User: The target is a Clostridium thioredoxin family protein: MKILKSKIEVEEFIKENNMTAVYFSTNTCGACVILKEKIKELLYEYRNIKICEVLGDESIEVAVSFDVYSAPIMIFFIDGKEVFRESKYASVEEIKKKIDRYYTLYF
The starting binder is a nanobody: QLQLVESGGGLVQAGGSLRLSCTASGSSNDMGWFRQGPGKEREFVAVIDWSSGSTYYVDSVKGRFTISRDNAKNTLYLQMNSLKSEDTAVYYCAAQDPRNDQFFAYWGKGTRVTVSS

Predicted starting complex, target first:
Amino acid sequence: MKILKSKIEVEEFIKENNMTAVYFSTNTCGACVILKEKIKELLYEYRNIKICEVLGDESIEVAVSFDVYSAPIMIFFIDGKEVFRESKYASVEEIKKKIDRYYTLYF
Amino acid sequence: QLQLVESGGGLVQAGGSLRLSCTASGSSNDMGWFRQGPGKEREFVAVIDWSSGSTYYVDSVKGRFTISRDNAKNTLYLQMNSLKSEDTAVYYCAAQDPRNDQFFAYWGKGTRVTVSS
Repeated sequence: MKILKSKIEVEEFIKENNMTAVYFSTNTCGACVILKEKIKELLYEYRNIKICEVLGDESIEVAVSFDVYSAPIMIFFIDGKEVFRESKYASVEEIKKKIDRYYTLYF
Repeated sequence: QLQLVESGGGLVQAGGSLRLSCTASGSSNDMGWFRQGPGKEREFVAVIDWSSGSTYYVDSVKGRFTISRDNAKNTLYLQMNSLKSEDTAVYYCAAQDPRNDQFFAYWGKGTRVTVSS
């Protein structure tokens, strides 16, 4: 999962790909580690979804520009538009259902 | 444990200026300003990265507000120019705790800004 550090990098990443996820975490967040591994395993099934990571404790200005004030948060984009976001409380099954709905229709 | 004390609020006419200050009781993390207008939810205003000096502002205040800091005094500032009635709010200073899942874990009690037409 590639770490991006600036708003410009993240905006370009979202623009250049049809389906993207931006994962907001911190260096010391245990829940972020757990959810990150679950997301990586889930997204292995979806070759056309690209994902990057933003460390909110190193790049707070990027996080607040997406209205992110806590970690972990995953935001999912289709054609540059946010379609949903999830926190540490979402189950992998709930995330998968949302992705499948969009992925099947798009591809 | 970290205490944040805001000051500098008051009554000002539209088009006027105010400077808010926030003094931290010790070493500070990244800091920012939030505000809560009458009957509204608290909203983000501005943040400064303490190490790099990078800043970000909500669109409604860009070009009018400037966030800055004085590391020697552990003090955060918000210079507010060209004030509008919609800027009327209680302004809160907030500081980051990177060990917390909430990026802004420390909060002041707020300072009231009233902009009259």
Where do they meet?

Model: The site centres on the target's Ile60 to Ser65 helix and the following loop, Val68 to Ala71. Binder Phe103, in CDR3, nestles between them, while framework residues Phe34 and Phe44 rest against target Tyr69. Numbering is sequential along each chain. Every structure and binding effect here is computed, not measured.

User: How do threonine in place of binder Trp50, proline in place of Asp101 and glycine in place of Gln102 affect the bound state?

Model: It is predicted to be destabilised, with no reliable pose. Trp50 and Gln102 hardly engage the target, but Asp101 makes a backbone hydrogen bond with target Ala71 and a salt bridge with Lys88. Proline lacks both an amide hydrogen and a charge, which may explain the loss.

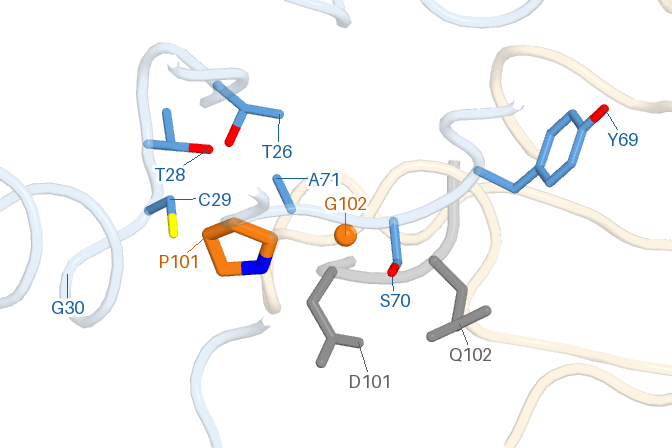
Proline at 101 and glycine at 102 near target Tyr69, Ser70 and Ala71, with old side chains gray, new ones orange and target residues blue. These views use one predicted model apiece and draw its polar contacts as dashes; the discussion ignores those that don't recur across predictions.

User: With isoleucine in place of Tyr56 and histidine in place of Pro98, is binding tighter or looser?

Model: Looser, by prediction, and the placement is uncertain. Tyr56, in CDR2, covers target Glu61, Val64 and Ser65, while Pro98's backbone bonds to target Thr28. Losing either the broad ring or proline's rigidity could matter.

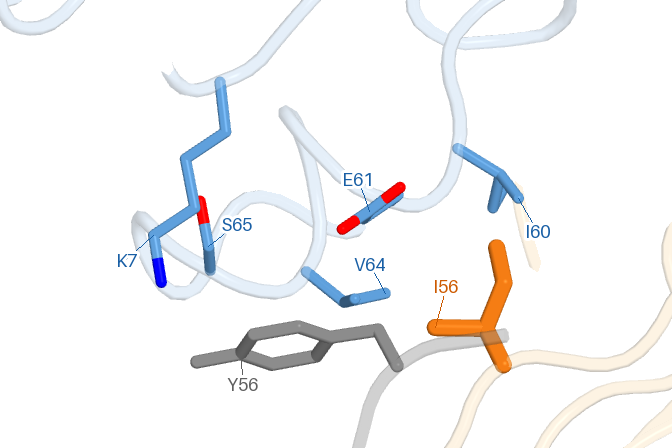
Isoleucine at 56 near target Glu61, Val64 and Ser65.

User: Are tyrosine in place of Asp101 and threonine in place of Gln102 likely to be harmful?

Model: No, they are predicted to be neutral, so the start remains the running best. Tyr101 keeps the backbone bond to target Ala71 and trades the salt bridge for a hydrogen bond to Lys88 and packing against Cys29, Ala71 and Lys88, perhaps an even exchange. Thr102 stays peripheral, and binder Gln96 gains a bond to target Asp57's backbone.

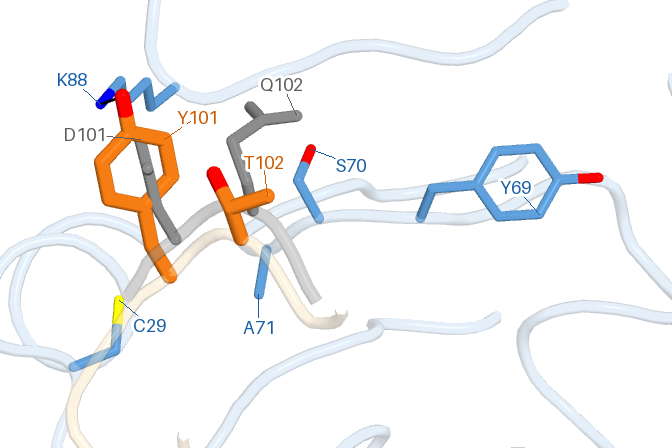
Tyrosine at 101 and threonine at 102 near target Cys29, Ala71 and Lys88.

User: Does binding improve with phenylalanine in place of Tyr56 and tyrosine in place of Phe103?

Model: No, predicted binding declines. Phe103 fills a pocket lined by target Thr26, Gly56, Ile60, Ala63 and Val68 to Ala71. A hydroxyl is added there and another removed at binder position 56, but without a dependable pose neither can be blamed.

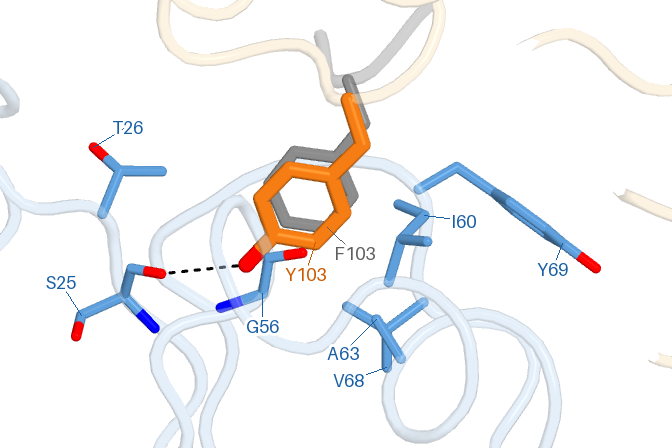
Tyrosine at 103 near target Ser25, Thr26 and Ala63.

User: My colleague thinks histidine in place of Asp30 and leucine in place of Pro98 weaken binding. Is that so?

Model: No, computed binding is comparable, and neither is kept. His30, in CDR1, still touches target Ile60, and Leu98 retains the backbone bond to Thr28, suggesting proline is dispensable. Binder Asp49 no longer lies close to target Glu61, while Phe103 loses its Ile60 contact.

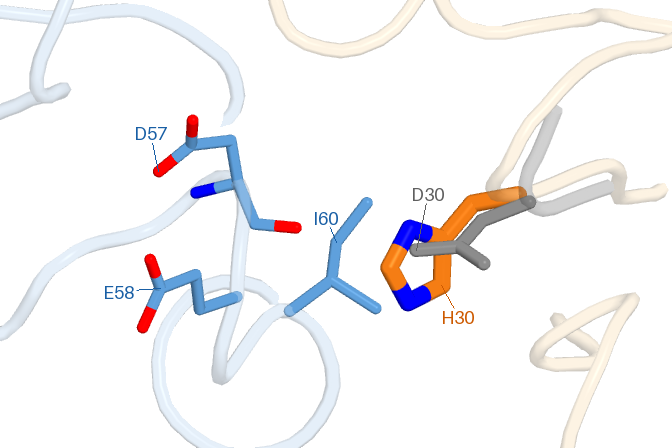
Histidine at 30 near target Asp57, Glu58 and Ile60.

User: What happens to the bound state with alanine in place of Tyr56, glutamate in place of Phe103 and asparagine in place of Phe104?

Model: It is modelled as less stable, with no clear docking. Three aromatic contacts go, including Phe104's with target Ile60, and burying glutamate in the largely nonpolar pocket is probably costly.

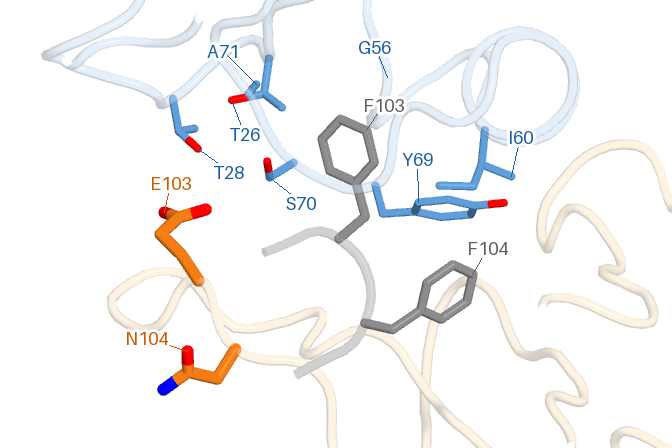
Glutamate at 103 and asparagine at 104, laid onto the earlier pose, near target Ile60 and Tyr69.

User: Is the variant with tryptophan in place of Val47 and tyrosine in place of Gln102 tighter or looser?

Model: Looser, the prediction says, and its geometry is unresolved. Val47 sits against target Ile60, where tryptophan may be too bulky, though the substitution at 102 could contribute.

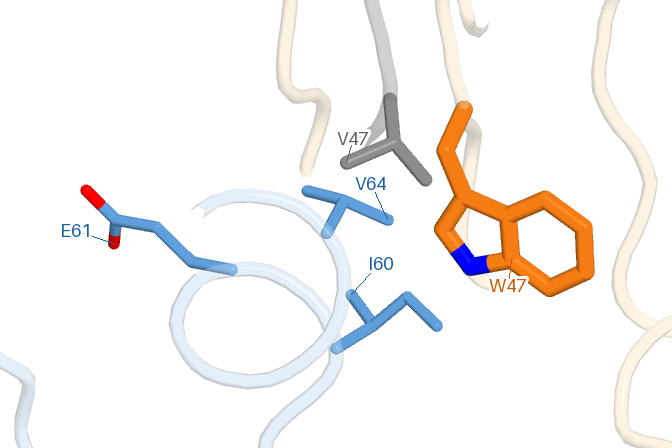
Tryptophan at 47 near target Ile60, Glu61 and Val64.

User: Would glutamate in place of Tyr56, asparagine in place of Pro98 and tyrosine in place of Phe103 harm binding?

Model: Yes, harm is expected. No trustworthy pose emerges, but replacing Tyr56's ring with an acid beside target Glu61 plausibly swaps packing for repulsion.

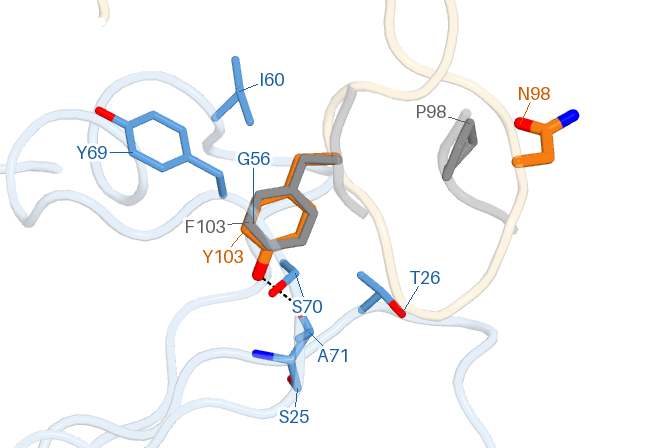
Tyrosine at 103 and asparagine at 98 near target Thr26, Ile60 and Tyr69.

User: Do proline in place of Asp101 and aspartate in place of Phe103 improve on the running best?

Model: No, modelled binding falls, and the new contacts are uncertain. Proline cannot keep the salt bridge to target Lys88, and aspartate seems too short and charged for the pocket.

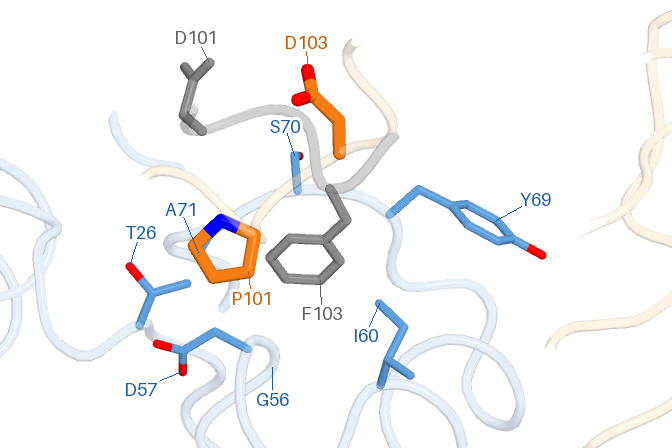
Aspartate at 103 and proline at 101, laid onto the earlier pose, near target Tyr69 and Ala71.

User: My colleague expects poorer binding with methionine in place of Asp101 and isoleucine in place of Phe103. Do you agree?

Model: Yes, so does the prediction, though it offers no settled pose. The charge facing target Lys88 disappears, and branched isoleucine may fill the pocket less well than a flat ring.

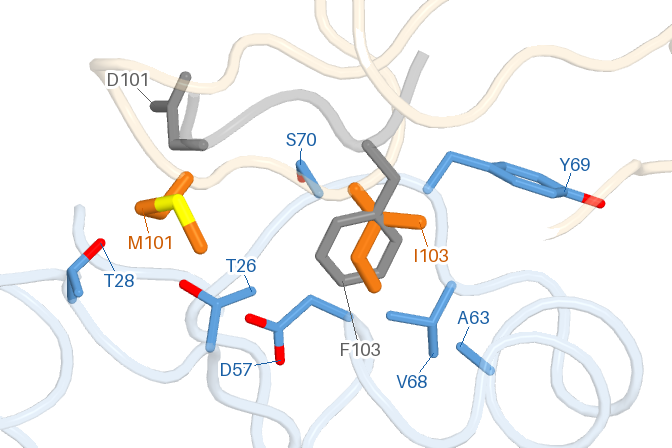
Isoleucine at 103 and methionine at 101 near target Thr26, Val68 and Tyr69.

User: How does the bound state respond to leucine in place of Val47, tyrosine in place of Phe103 and valine in place of Phe104?

Model: It is computed to be destabilised. All three original residues touch target Ile60, so packing there may suffer, but the structure is too uncertain to tell.

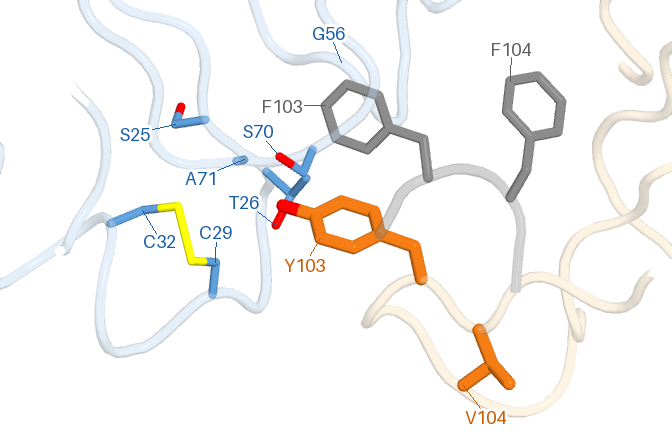
Tyrosine at 103 and valine at 104, laid onto the earlier pose, near target Ser25, Thr26 and Ser70.

User: Is binding tighter or looser with asparagine in place of both Asp49 and Gln102, and tyrosine in place of Phe103?

Model: Far tighter, by prediction, and this becomes the running best. Asp49, in CDR2, puts a negative charge near target Glu61, whereas neutral Asn49 hydrogen-bonds to Glu61 and to Glu58's backbone. Tyr103 keeps the pocket contacts and adds a bond to target Ser25's backbone, while Asn102 only grazes the surface. Turning repulsion into hydrogen bonding is a plausible main cause, although no substitution is isolated.

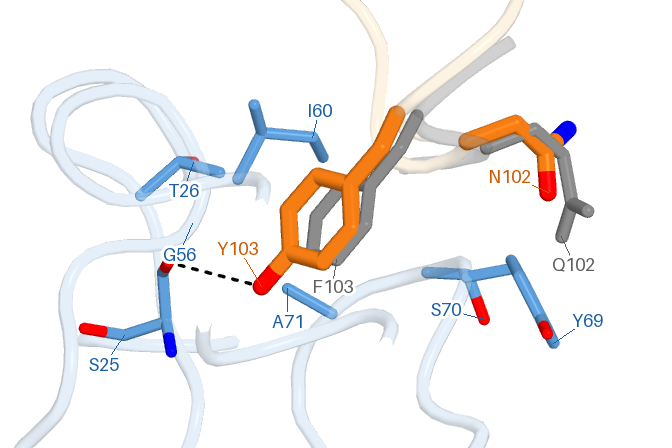
Tyrosine at 103 and asparagine at 102 near target Ser25, Tyr69 and Ser70.

User: On that background, are tryptophan in place of Asp30 and histidine in place of Ser52 harmful?

Model: Yes, the predicted harm is large. Trp30 still meets target Ile60, but His52 loses serine's faint touch on Glu61. Although binder Gln96 gains a bond to target Asp57's backbone, Val47 loses contact with Glu61 and Asn49 loses both hydrogen bonds, which may account for the drop.

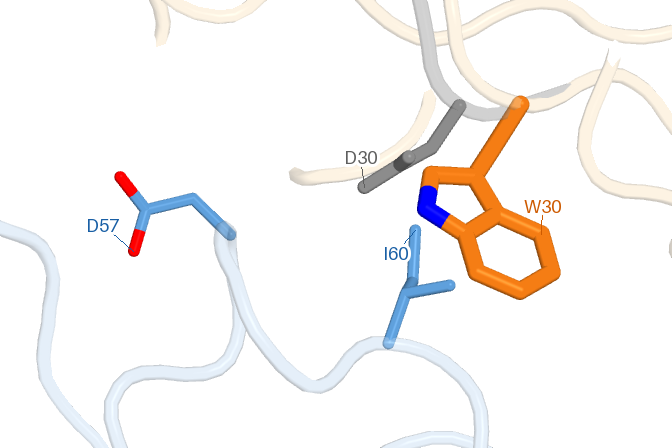
Tryptophan at 30 near target Asp57 and Ile60.

User: Is binding improved by serine in place of Asp101, tyrosine in place of Asn102 and leucine in place of Tyr103?

Model: No, computed binding declines sharply. The backbone bonds survive and Tyr102 leans on target Ser70, but Ser101 loses the Lys88 salt bridge and Leu103 reaches only Gly56, Val68 and Tyr69. An underfilled pocket probably contributes.

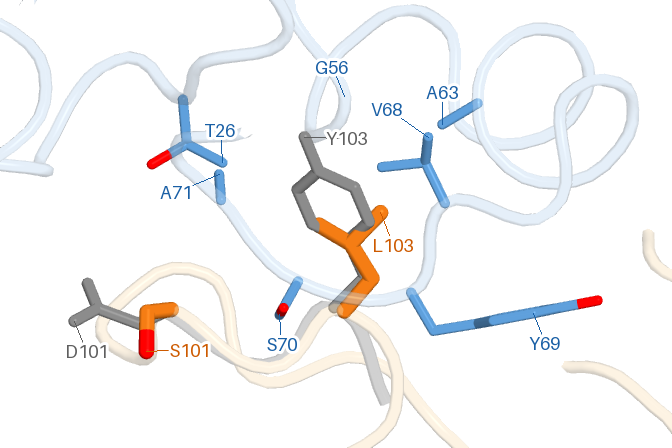
Leucine at 103 and serine at 101 near target Gly56, Val68 and Tyr69.

User: Do asparagine in place of Asp30 and glycine in place of Asn102 weaken binding, as my colleague suspects?

Model: Yes, greatly, in the prediction. The contacts do not explain it: Asn30 keeps touching target Ile60 and adds a bond to Asp57's backbone, while position 102 stays marginal. Glycine might make CDR3 too flexible.

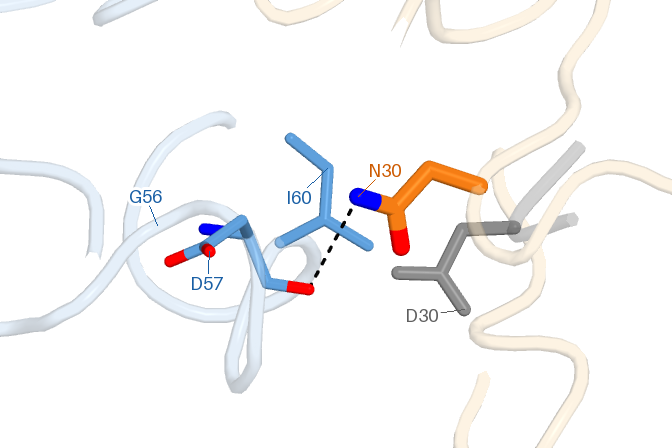
Asparagine at 30 near target Gly56, Asp57 and Ile60.

User: What do lysine in place of Ser54 and phenylalanine in place of Tyr103 do to the bound state?

Model: They are predicted to stabilise it, and both are kept. Lys54, in CDR2, lies against target Glu61 as serine does, and its charge may suit this acidic patch, though no salt bridge appears. Phe103 gives up the bond to target Ser25 but still fills the pocket, and binder Gln96 shifts its packing from target Asp57 to Ile60.

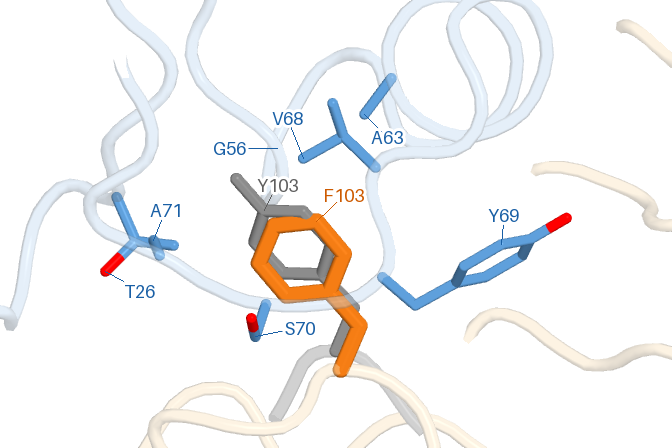
Phenylalanine at 103 near target Thr26, Ala63 and Tyr69.

User: Which design ranks best overall?

Model: That last variant: QLQLVESGGGLVQAGGSLRLSCTASGSSNDMGWFRQGPGKEREFVAVINWSSGKTYYVDSVKGRFTISRDNAKNTLYLQMNSLKSEDTAVYYCAAQDPRNDNFFAYWGKGTRVTVSS
It differs from the start by Asn49, Lys54 and Asn102 and is predicted to bind far better, with moderate confidence in the interface.

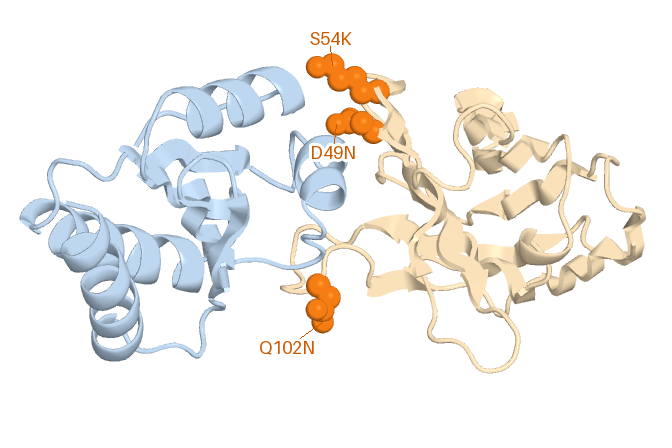
The final complex, target pale blue and binder pale orange, with side chains that differ from the start as orange spheres.

User: What does this target want from a binder?

Model: The predictions favour an aromatic ring at binder position 103, with backbone bonds from 103 and 101 to target Tyr69 and Ala71. Position 101 appears to suit a side chain that engages target Lys88, as aspartate and tyrosine do. Binder Phe34, Phe44, Val47, Tyr56 and Phe104 provide hydrophobic cover for target Ile60, Val64 and Tyr69. Facing target Glu61, the best design has a neutral hydrogen-bonding residue at 49 and lysine at 54.

The predictions disfavour variants with acids near Glu61, aliphatic or acidic residues at 103, replacements for Val47, Tyr56 or Phe104, proline at 101 or glycine at 102. Since the substitutions all come in combination, each preference remains an inference.